The binder covers a surface of the bacterial quinol monooxygenase YgiN made up of helical segments, a loop and the adjoining strand. It is a 76-residue minibinder that meets this surface with two helices.

Target sequence: MTIKCGLLVRLEAKLGKEQAVADFLAAGVEMTNQEAGTPIWFALKLSPTTFGIFDAFTSEEDRQAHLAGNMAKSLMSRVEEMLAKPPSVEFLDILGMKNKLA

Starting binder: DEEREEKRARYRKLVARIRAQLERLEAYREARKKKGDNRSYPAWYARLARKMFDSARELFEERGFPELFDEFFSEQ

Computed backbone of the complex, before any changes:
Amino acid sequence: MTIKCGLLVRLEAKLGKEQAVADFLAAGVEMTNQEAGTPIWFALKLSPTTFGIFDAFTSEEDRQAHLAGNMAKSLMSRVEEMLAKPPSVEFLDILGMKNKLA
Amino acid sequence: DEEREEKRARYRKLVARIRAQLERLEAYREARKKKGDNRSYPAWYARLARKMFDSARELFEERGFPELFDEFFSEQ
């Protein structure tokens, strides 16, 4: 099964909201675990105030389902509370991947 | 025929979910415009909705189900 596409999201936390963003992203793992169409989802910390999400899908249908899903809905409802500026959201083509465990 | 009809049923459910999310984005945009606060958020809701809409339209055309997209978004 081939990963074909993804999303790259950057989240700049408001001063004093860094832990709230981290907690939100940790909770997001559970939400996306309920999404059969989202096989890859990373919560990222780039710096003390900058966070991210990288996720990837085997189809564009699954990416759309994710964007229409509960994790995305939860993020949309919280961006103004937690973030200093709107998220950046980039639609990605995945040119290649390697997944070797152990 | 039966395989295509099953795909149509799955895509119909997906389009309905996409439409619901686009409606939520529009509601957030309108609520924020009425408050008159930070203009970057209304613009962001609009840009995200535009990306979702355009990419979904292209997807359904590529999959051979453009009529499903038109059905849910041609109510203007």
């Amino acid at each position: 099964m081939t990963i074909k596409c993804g999303l790259l999201v950057r989240l700049e936390a408001k001063l004093g909201k860094e832990q709230a963003v981290a907690d939100f992203l940790a909770a997001g793992v559970e939400m996306t675990n309920q999404e059969a169409g989202t096989p890859i989802w990373f919560a990222l910390k780039l710096s003390p105030t900058t966070f991210g999400i990288f996720d990837a899908f085997t189809s564009e249908e699954d990416r759309q389902a994710h964007l229409a899903g509960n994790m995305a809905k939860s993020l949309m409802s919280r961006v103004e509370e937690m973030l200093a500026k709107p998220p950046s959201v980039e639609f990605l083509d995945i040119l290649g991947m390697k997944n070797k465990l152990a | 025929d039966e395989e295509r009809e099953e795909k149509r049923a799955r895509y119909r459910k997906l389009v309905a979910r996409i439409r619901a999310q686009l409606e939520r984005l529009e509601a957030y945009r309108e609520a924020r415009k009425k408050k008159g606060d930070n203009r970057s958020y209304p613009a962001w809701y609009a840009r995200l909705a535009r990306k979702m809409f355009d990419s979904a339209r292209e997807l359904f055309e590529e999959r051979g189900f453009p009529e499903l997209f038109d059905e849910f978004f041609s109510e203007q």

All structures here, and every gain, loss or lack of change, are computational estimates rather than measurements. Each mutant carries substitutions in the binder and is compared with the parent, the best design up to that point.

The first mutant has glutamate in place of Tyr41 and methionine in place of Arg63. The tyrosine hydrogen-bonds to the target backbone at Val79, Leu83 and Lys85, and the arginine pairs with target Glu61. Should both substitutions be made, recognition is predicted to deteriorate sharply. The binder shifts position, with Glu41 disengaged and Met63 against target Gln64 and Leu67. Either substitution could be responsible.

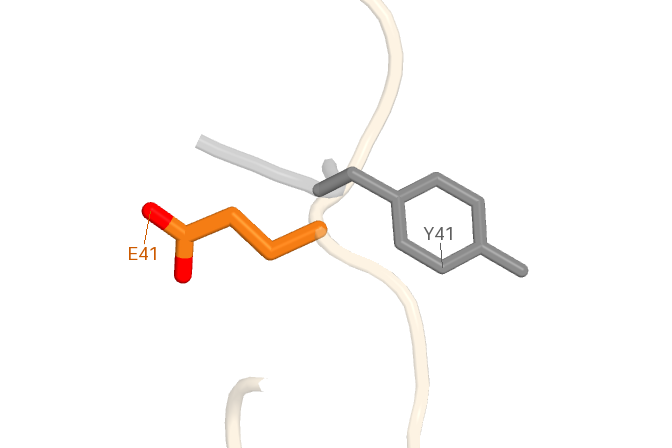
Glutamate (orange) in place of Tyr41 (gray), with the old binder laid onto the new pose and no target residue, otherwise blue, near enough to draw. In every panel, a dashed line is a polar contact in that particular model; some don't hold up in repeat predictions, and the text doesn't count them.

Glutamate in place of Tyr41 now comes with histidine in place of Arg17, which hydrogen-bonds to the backbone of target Ala65. Versus the parent, this mutant is modelled to bind about equally well. His17 grazes target Ala68 and Glu41 rests on target Pro86. New contacts elsewhere, including a salt bridge from binder Arg10 to target Glu61, may compensate. The result suggests that Met63 contributes to the preceding loss, and the parent stays.

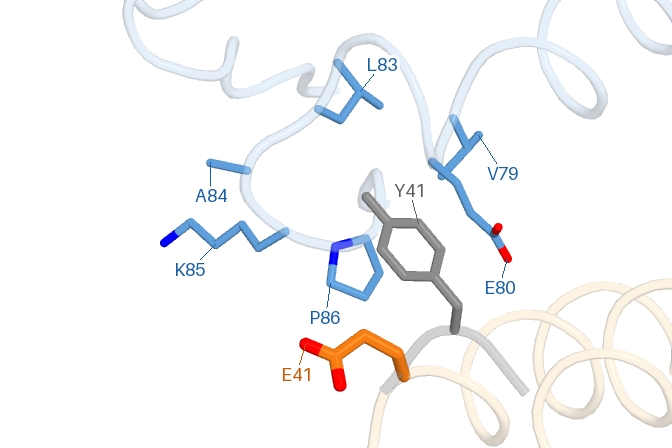
Glutamate in place of Tyr41, beside target Val79, Glu80, Lys85 and Pro86.

Alanine goes in place of Lys51, which hydrogen-bonds to the backbone of target Val89 and lies against target Phe91. Predicted affinity is far lower than the parent's. No reliable binding position emerges, probably because a methyl group can supply neither the reach nor the hydrogen bond to the strand.

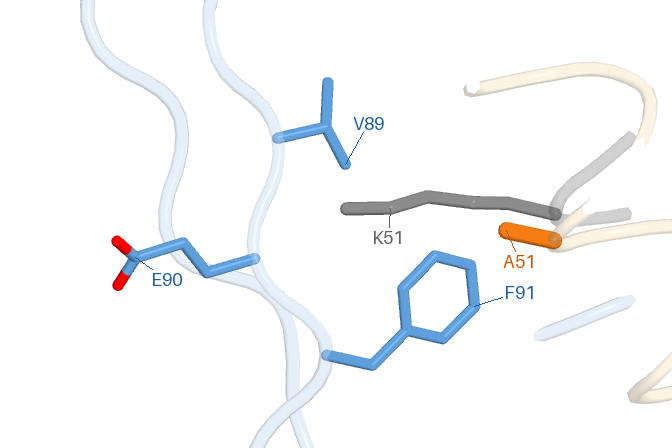
Alanine in place of Lys51, with target Val89, Glu90 and Phe91.

Arginine in place of Gln21 accompanies tryptophan in place of Arg24. Gln21 touches target Leu67, Ala68 and Met76, while Arg24 sits against the like-charged target Lys73. The thing to know about this pair is that it greatly weakens the computed interaction. Arg21 bonds to the target backbone from Leu67 to Gly69, and Trp24 covers target Lys73, Met76 and Ser77. However, binder Leu14, Tyr28 and Tyr45 lose contacts, so the added bulk may disturb the wider fit.

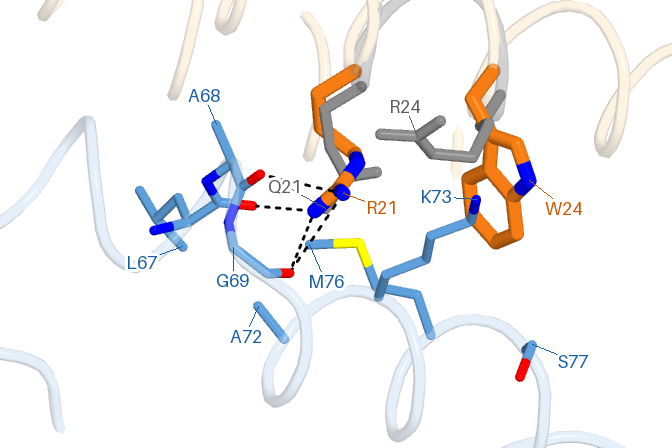
Arginine in place of Gln21 and tryptophan in place of Arg24, near target Leu67, Ala68, Lys73 and Met76.

Tryptophan in place of Tyr41 and proline in place of Arg63 alter the contacts with the target's loop and Glu61, respectively. Together they appear to impair predicted binding severely, leaving no dependable pose. Proline removes a salt bridge and may distort the helix, though this mutant cannot separate the two substitutions.

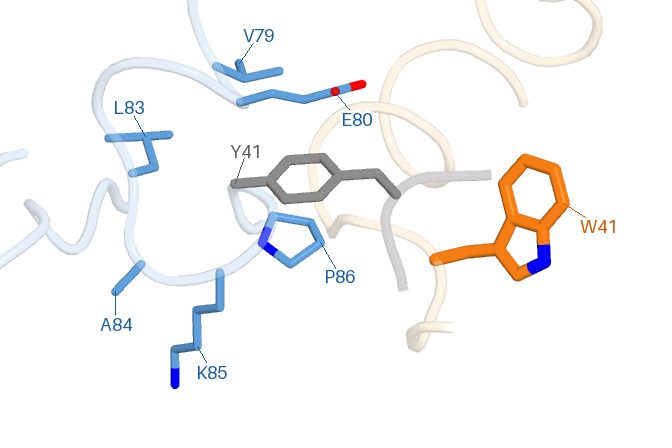
Tryptophan in place of Tyr41, laid onto the parent's pose near target Val79, Glu80, Lys85 and Pro86.

Arginine goes in place of Lys35, which has no lasting target contact, and phenylalanine in place of Trp44, which touches target Val79, Pro86 and Pro87. The computed result is an improvement on the parent. Arg35 forms a salt bridge with target Glu80. Phe44 gives up a backbone hydrogen bond to target Pro87 but stays against both prolines and reaches target Met76 and Val89. Charge pairing, a better nonpolar fit or both may help, and this mutant becomes the parent.

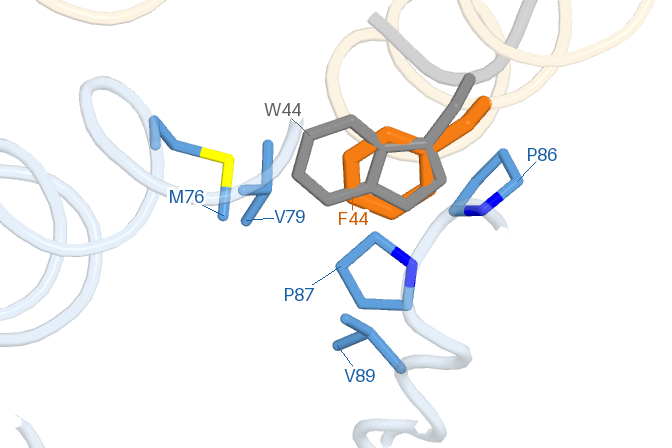
Phenylalanine in place of Trp44, among target Met76, Val79, Pro86, Pro87 and Val89.

Lysines go in place of Arg17, bonded to the backbone of target Ala65, and Met52, which contacts target Gln64 and Leu67. With both made, recognition is expected to deteriorate badly. The complex cannot be placed with confidence. A charge beside the nonpolar Leu67 is a plausible cost, but neither substitution is tested alone.

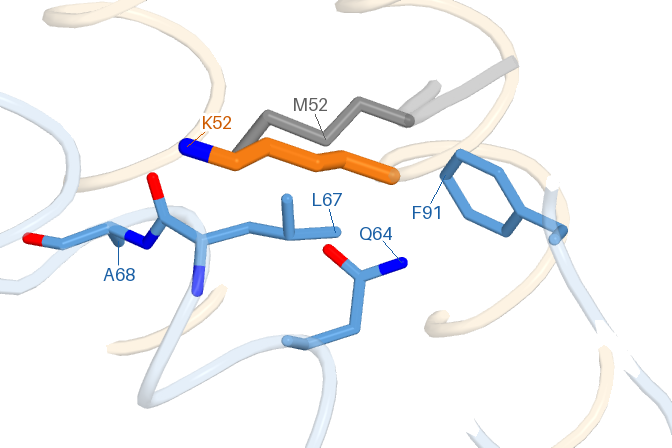
Lysine in place of Met52, laid onto the parent's pose by target Gln64, Leu67, Ala68 and Phe91.

Lysine goes in place of Leu59, which rests against target Glu60 and Glu61. Versus the parent, it is predicted to bind much worse. Lys59 touches both glutamates without forming a salt bridge, and binder Arg10 loses its bridge to target Glu61. Despite the acidic neighbours, this position seems to call for nonpolar packing.

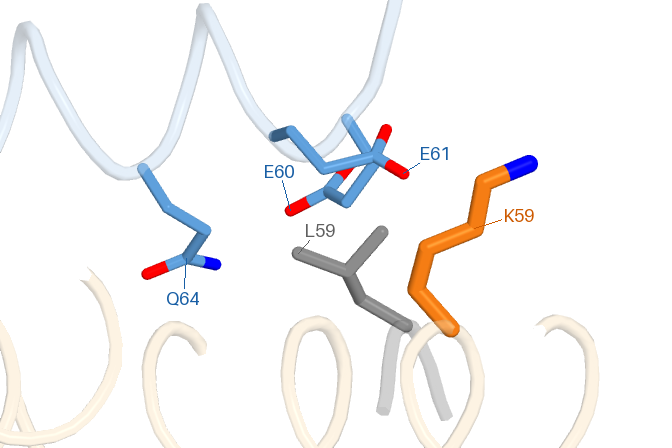
Lysine in place of Leu59, with target Glu60, Glu61 and Gln64.

Another mutant has lysine in place of Leu25, whose partner is target Met76. Its modelled affinity is far lower, and its placement is uncertain. The likely cost is putting a charge into a hydrophobic contact.

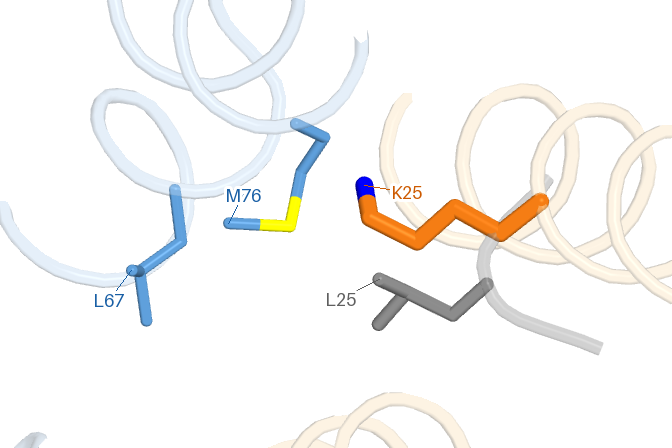
Lysine in place of Leu25, with target Leu67 and Met76.

Arginine in place of Tyr45 comes with isoleucine in place of Leu48. The tyrosine hydrogen-bonds to target Glu80, and the leucine lies on target Met76 and Val89. The point to retain is that the pair greatly weakens the predicted interaction. With no trustworthy pose, the loss of the ring and the altered branching both remain possible causes.

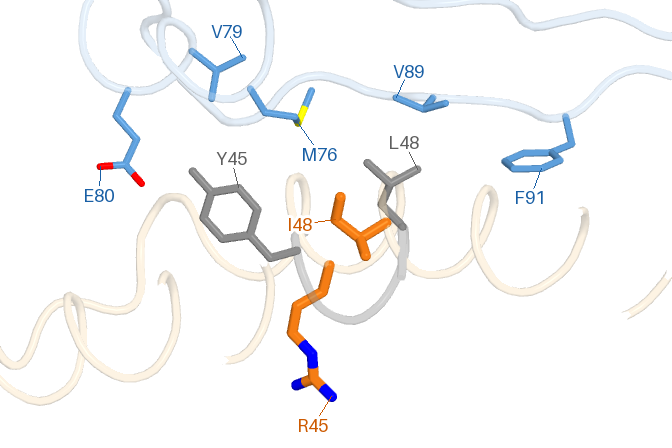
Arginine in place of Tyr45 and isoleucine in place of Leu48, laid onto the parent's pose near target Met76, Glu80 and Val89.

Tryptophan in place of Tyr41 is now made alone. In this parent the tyrosine bonds to the backbone of target Val79 and touches the target's Val79, Glu80, Lys85 and Pro86. The substitution appears to improve computed binding. Trp41 loses the hydrogen bond but keeps the packing and adds target Pro87, so a broader ring probably suits the loop. It is carried forward, and points to Pro63 as the earlier liability, although the parent differs.

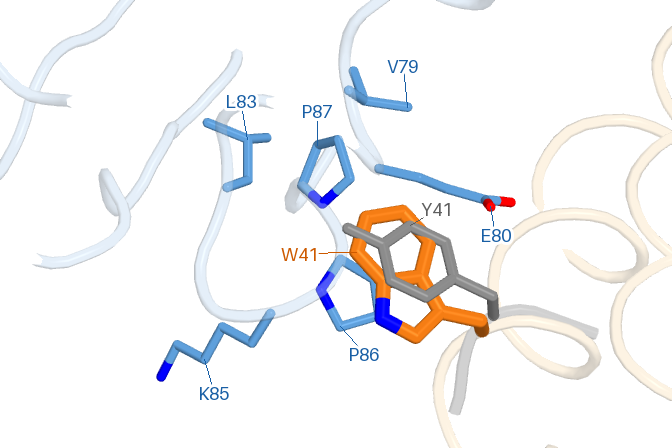
Tryptophan in place of Tyr41, with target Val79, Glu80, Lys85, Pro86 and Pro87.

Threonine goes in place of Ser55, which now hydrogen-bonds to target Glu60. The prediction is a regression from the parent. Thr55 leans on target Gln64 instead, while binder Phe44 and Leu48 leave target Val89. The extra methyl group may nudge the helix away from the strand.

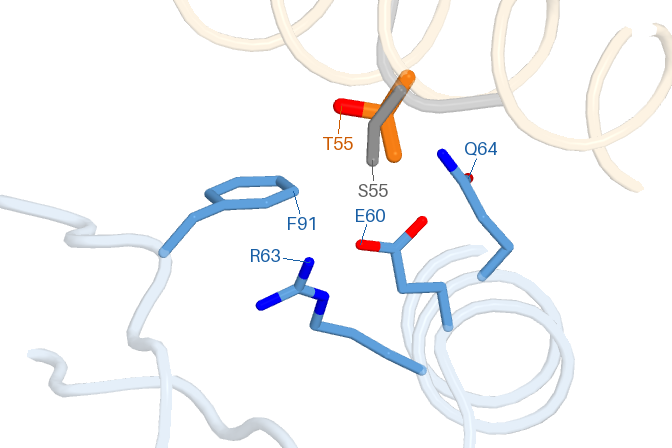
Threonine in place of Ser55, with the target's Glu60, Arg63, Gln64 and Phe91.

Glutamine in place of Ile18 and alanine in place of Leu48 change residues touching target Gln64 and Val89, respectively. Should both be made, predicted recognition deteriorates steeply. Gln18 hydrogen-bonds to target Gln64, but Ala48 disengages, and binder Phe44 and Met52 lose contacts. Thinner nonpolar packing at either site could explain it.

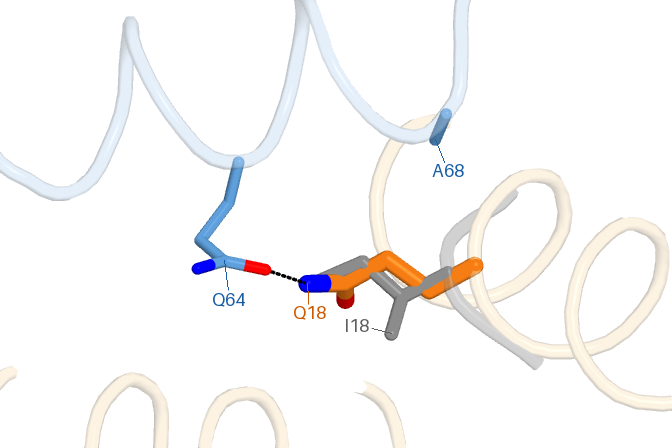
Glutamine in place of Ile18, with target Gln64 and Ala68.

Asparagine goes in place of Tyr45, bonded to target Glu80, and histidine in place of Leu59, against target Glu60 and Glu61. Compared with the parent, the mutant is expected to bind far worse. Asn45, probably too short, makes no stable contact. His59 still touches both glutamates, but binder Arg10 loses its salt bridge, as it does with Lys59. Both substitutions may contribute.

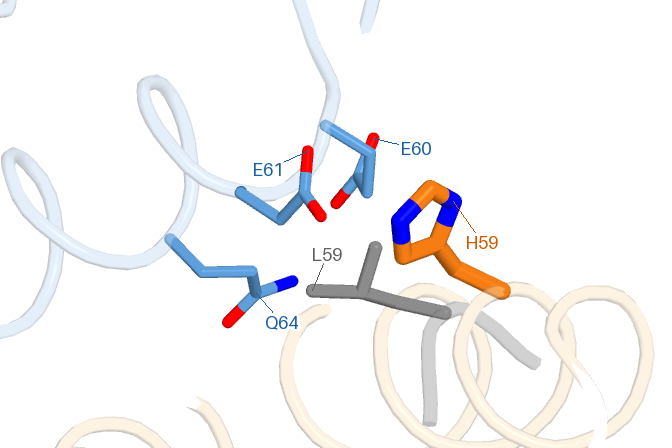
Histidine in place of Leu59, with target Glu60, Glu61 and Gln64.

Tyrosine goes in place of Leu14, which sits on target Gln64 and Ala65. Computed affinity is much lower. Tyr14 bonds to the backbone of target Glu61, but binder Arg17 and Ile18 lose their hold on the target helix, suggesting that the ring is too large here.

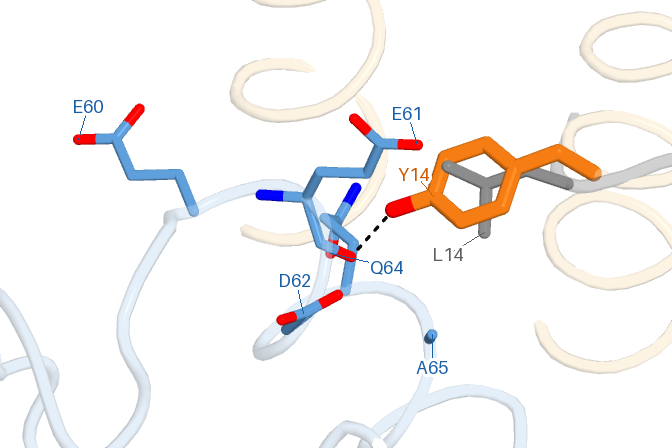
Tyrosine in place of Leu14, near target Glu61, Gln64 and Ala65.

Alanine goes in place of Arg32, which forms a salt bridge with target Glu80. The thing to know is that it leaves the predicted interaction about the same. Ala32 only brushes that glutamate, and binder Tyr28 gains contact with target Ser77. Binder Arg35 and Tyr45 presumably serve the glutamate well enough. The parent keeps Arg32.

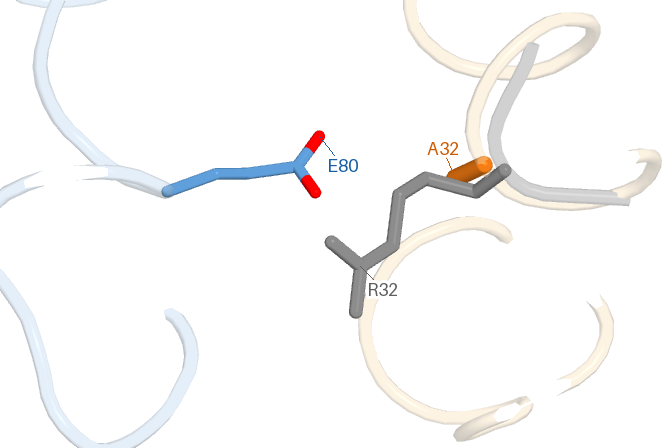
Alanine in place of Arg32, with target Glu80.

Lysine goes in place of Tyr11, which lies against target Glu61 and hydrogen-bonds to it. This appears to impair modelled binding heavily. Lys11 forms a salt bridge to that glutamate, but binder Arg63 loses its own, and binder Ser55 releases target Glu60. The new charge seems to displace an existing partner rather than add one.

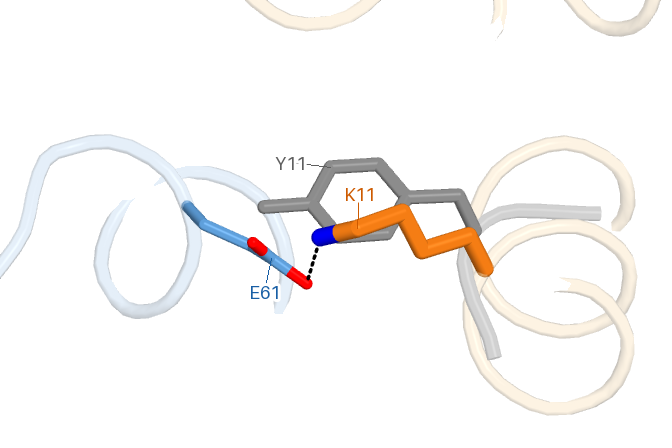
Lysine in place of Tyr11, with target Glu61.

The best design overall has arginine in place of Lys35, tryptophan in place of Tyr41 and phenylalanine in place of Trp44. It is predicted to bind far better than the starting binder, through a confidently modelled interface.

Final binder: DEEREEKRARYRKLVARIRAQLERLEAYREARKKRGDNRSWPAFYARLARKMFDSARELFEERGFPELFDEFFSEQ

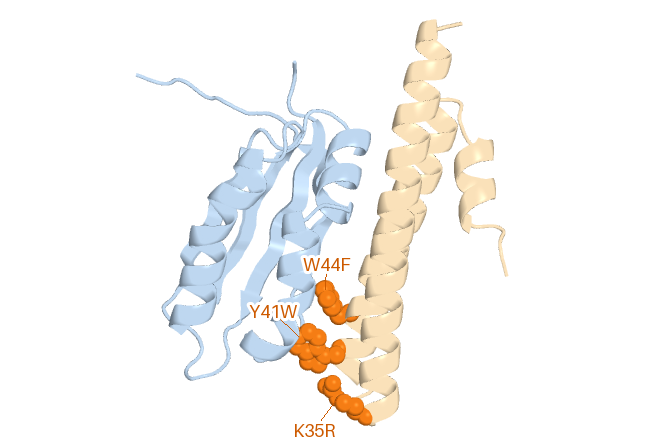
The whole final complex, with the target pale blue, the binder pale orange, and binder Arg35, Trp41 and Phe44 as orange spheres.

The predictions favor aromatic packing on the target's Pro86 and Pro87, with tryptophan at binder position 41. Phenylalanine at 44 and arginine at 35 are supported only as a pair. They also favor leucine at binder positions 14, 25 and 59, a long hydrogen-bond donor such as lysine at 51 to reach the strand, a small serine at 55, and tyrosine at 11 against target Glu61. Binder Ile18, Gln21, Tyr45, Leu48, Met52 and Arg63 look worth keeping, though that evidence comes from double substitutions, while Arg32 appears dispensable in the final design.

They disfavor lysine at binder positions 11, 25 and 59, even where a target glutamate is close, and extra bulk at 14 or 55. On this surface, a new hydrogen bond or salt bridge often comes with weaker predicted binding when established contacts are lost alongside it.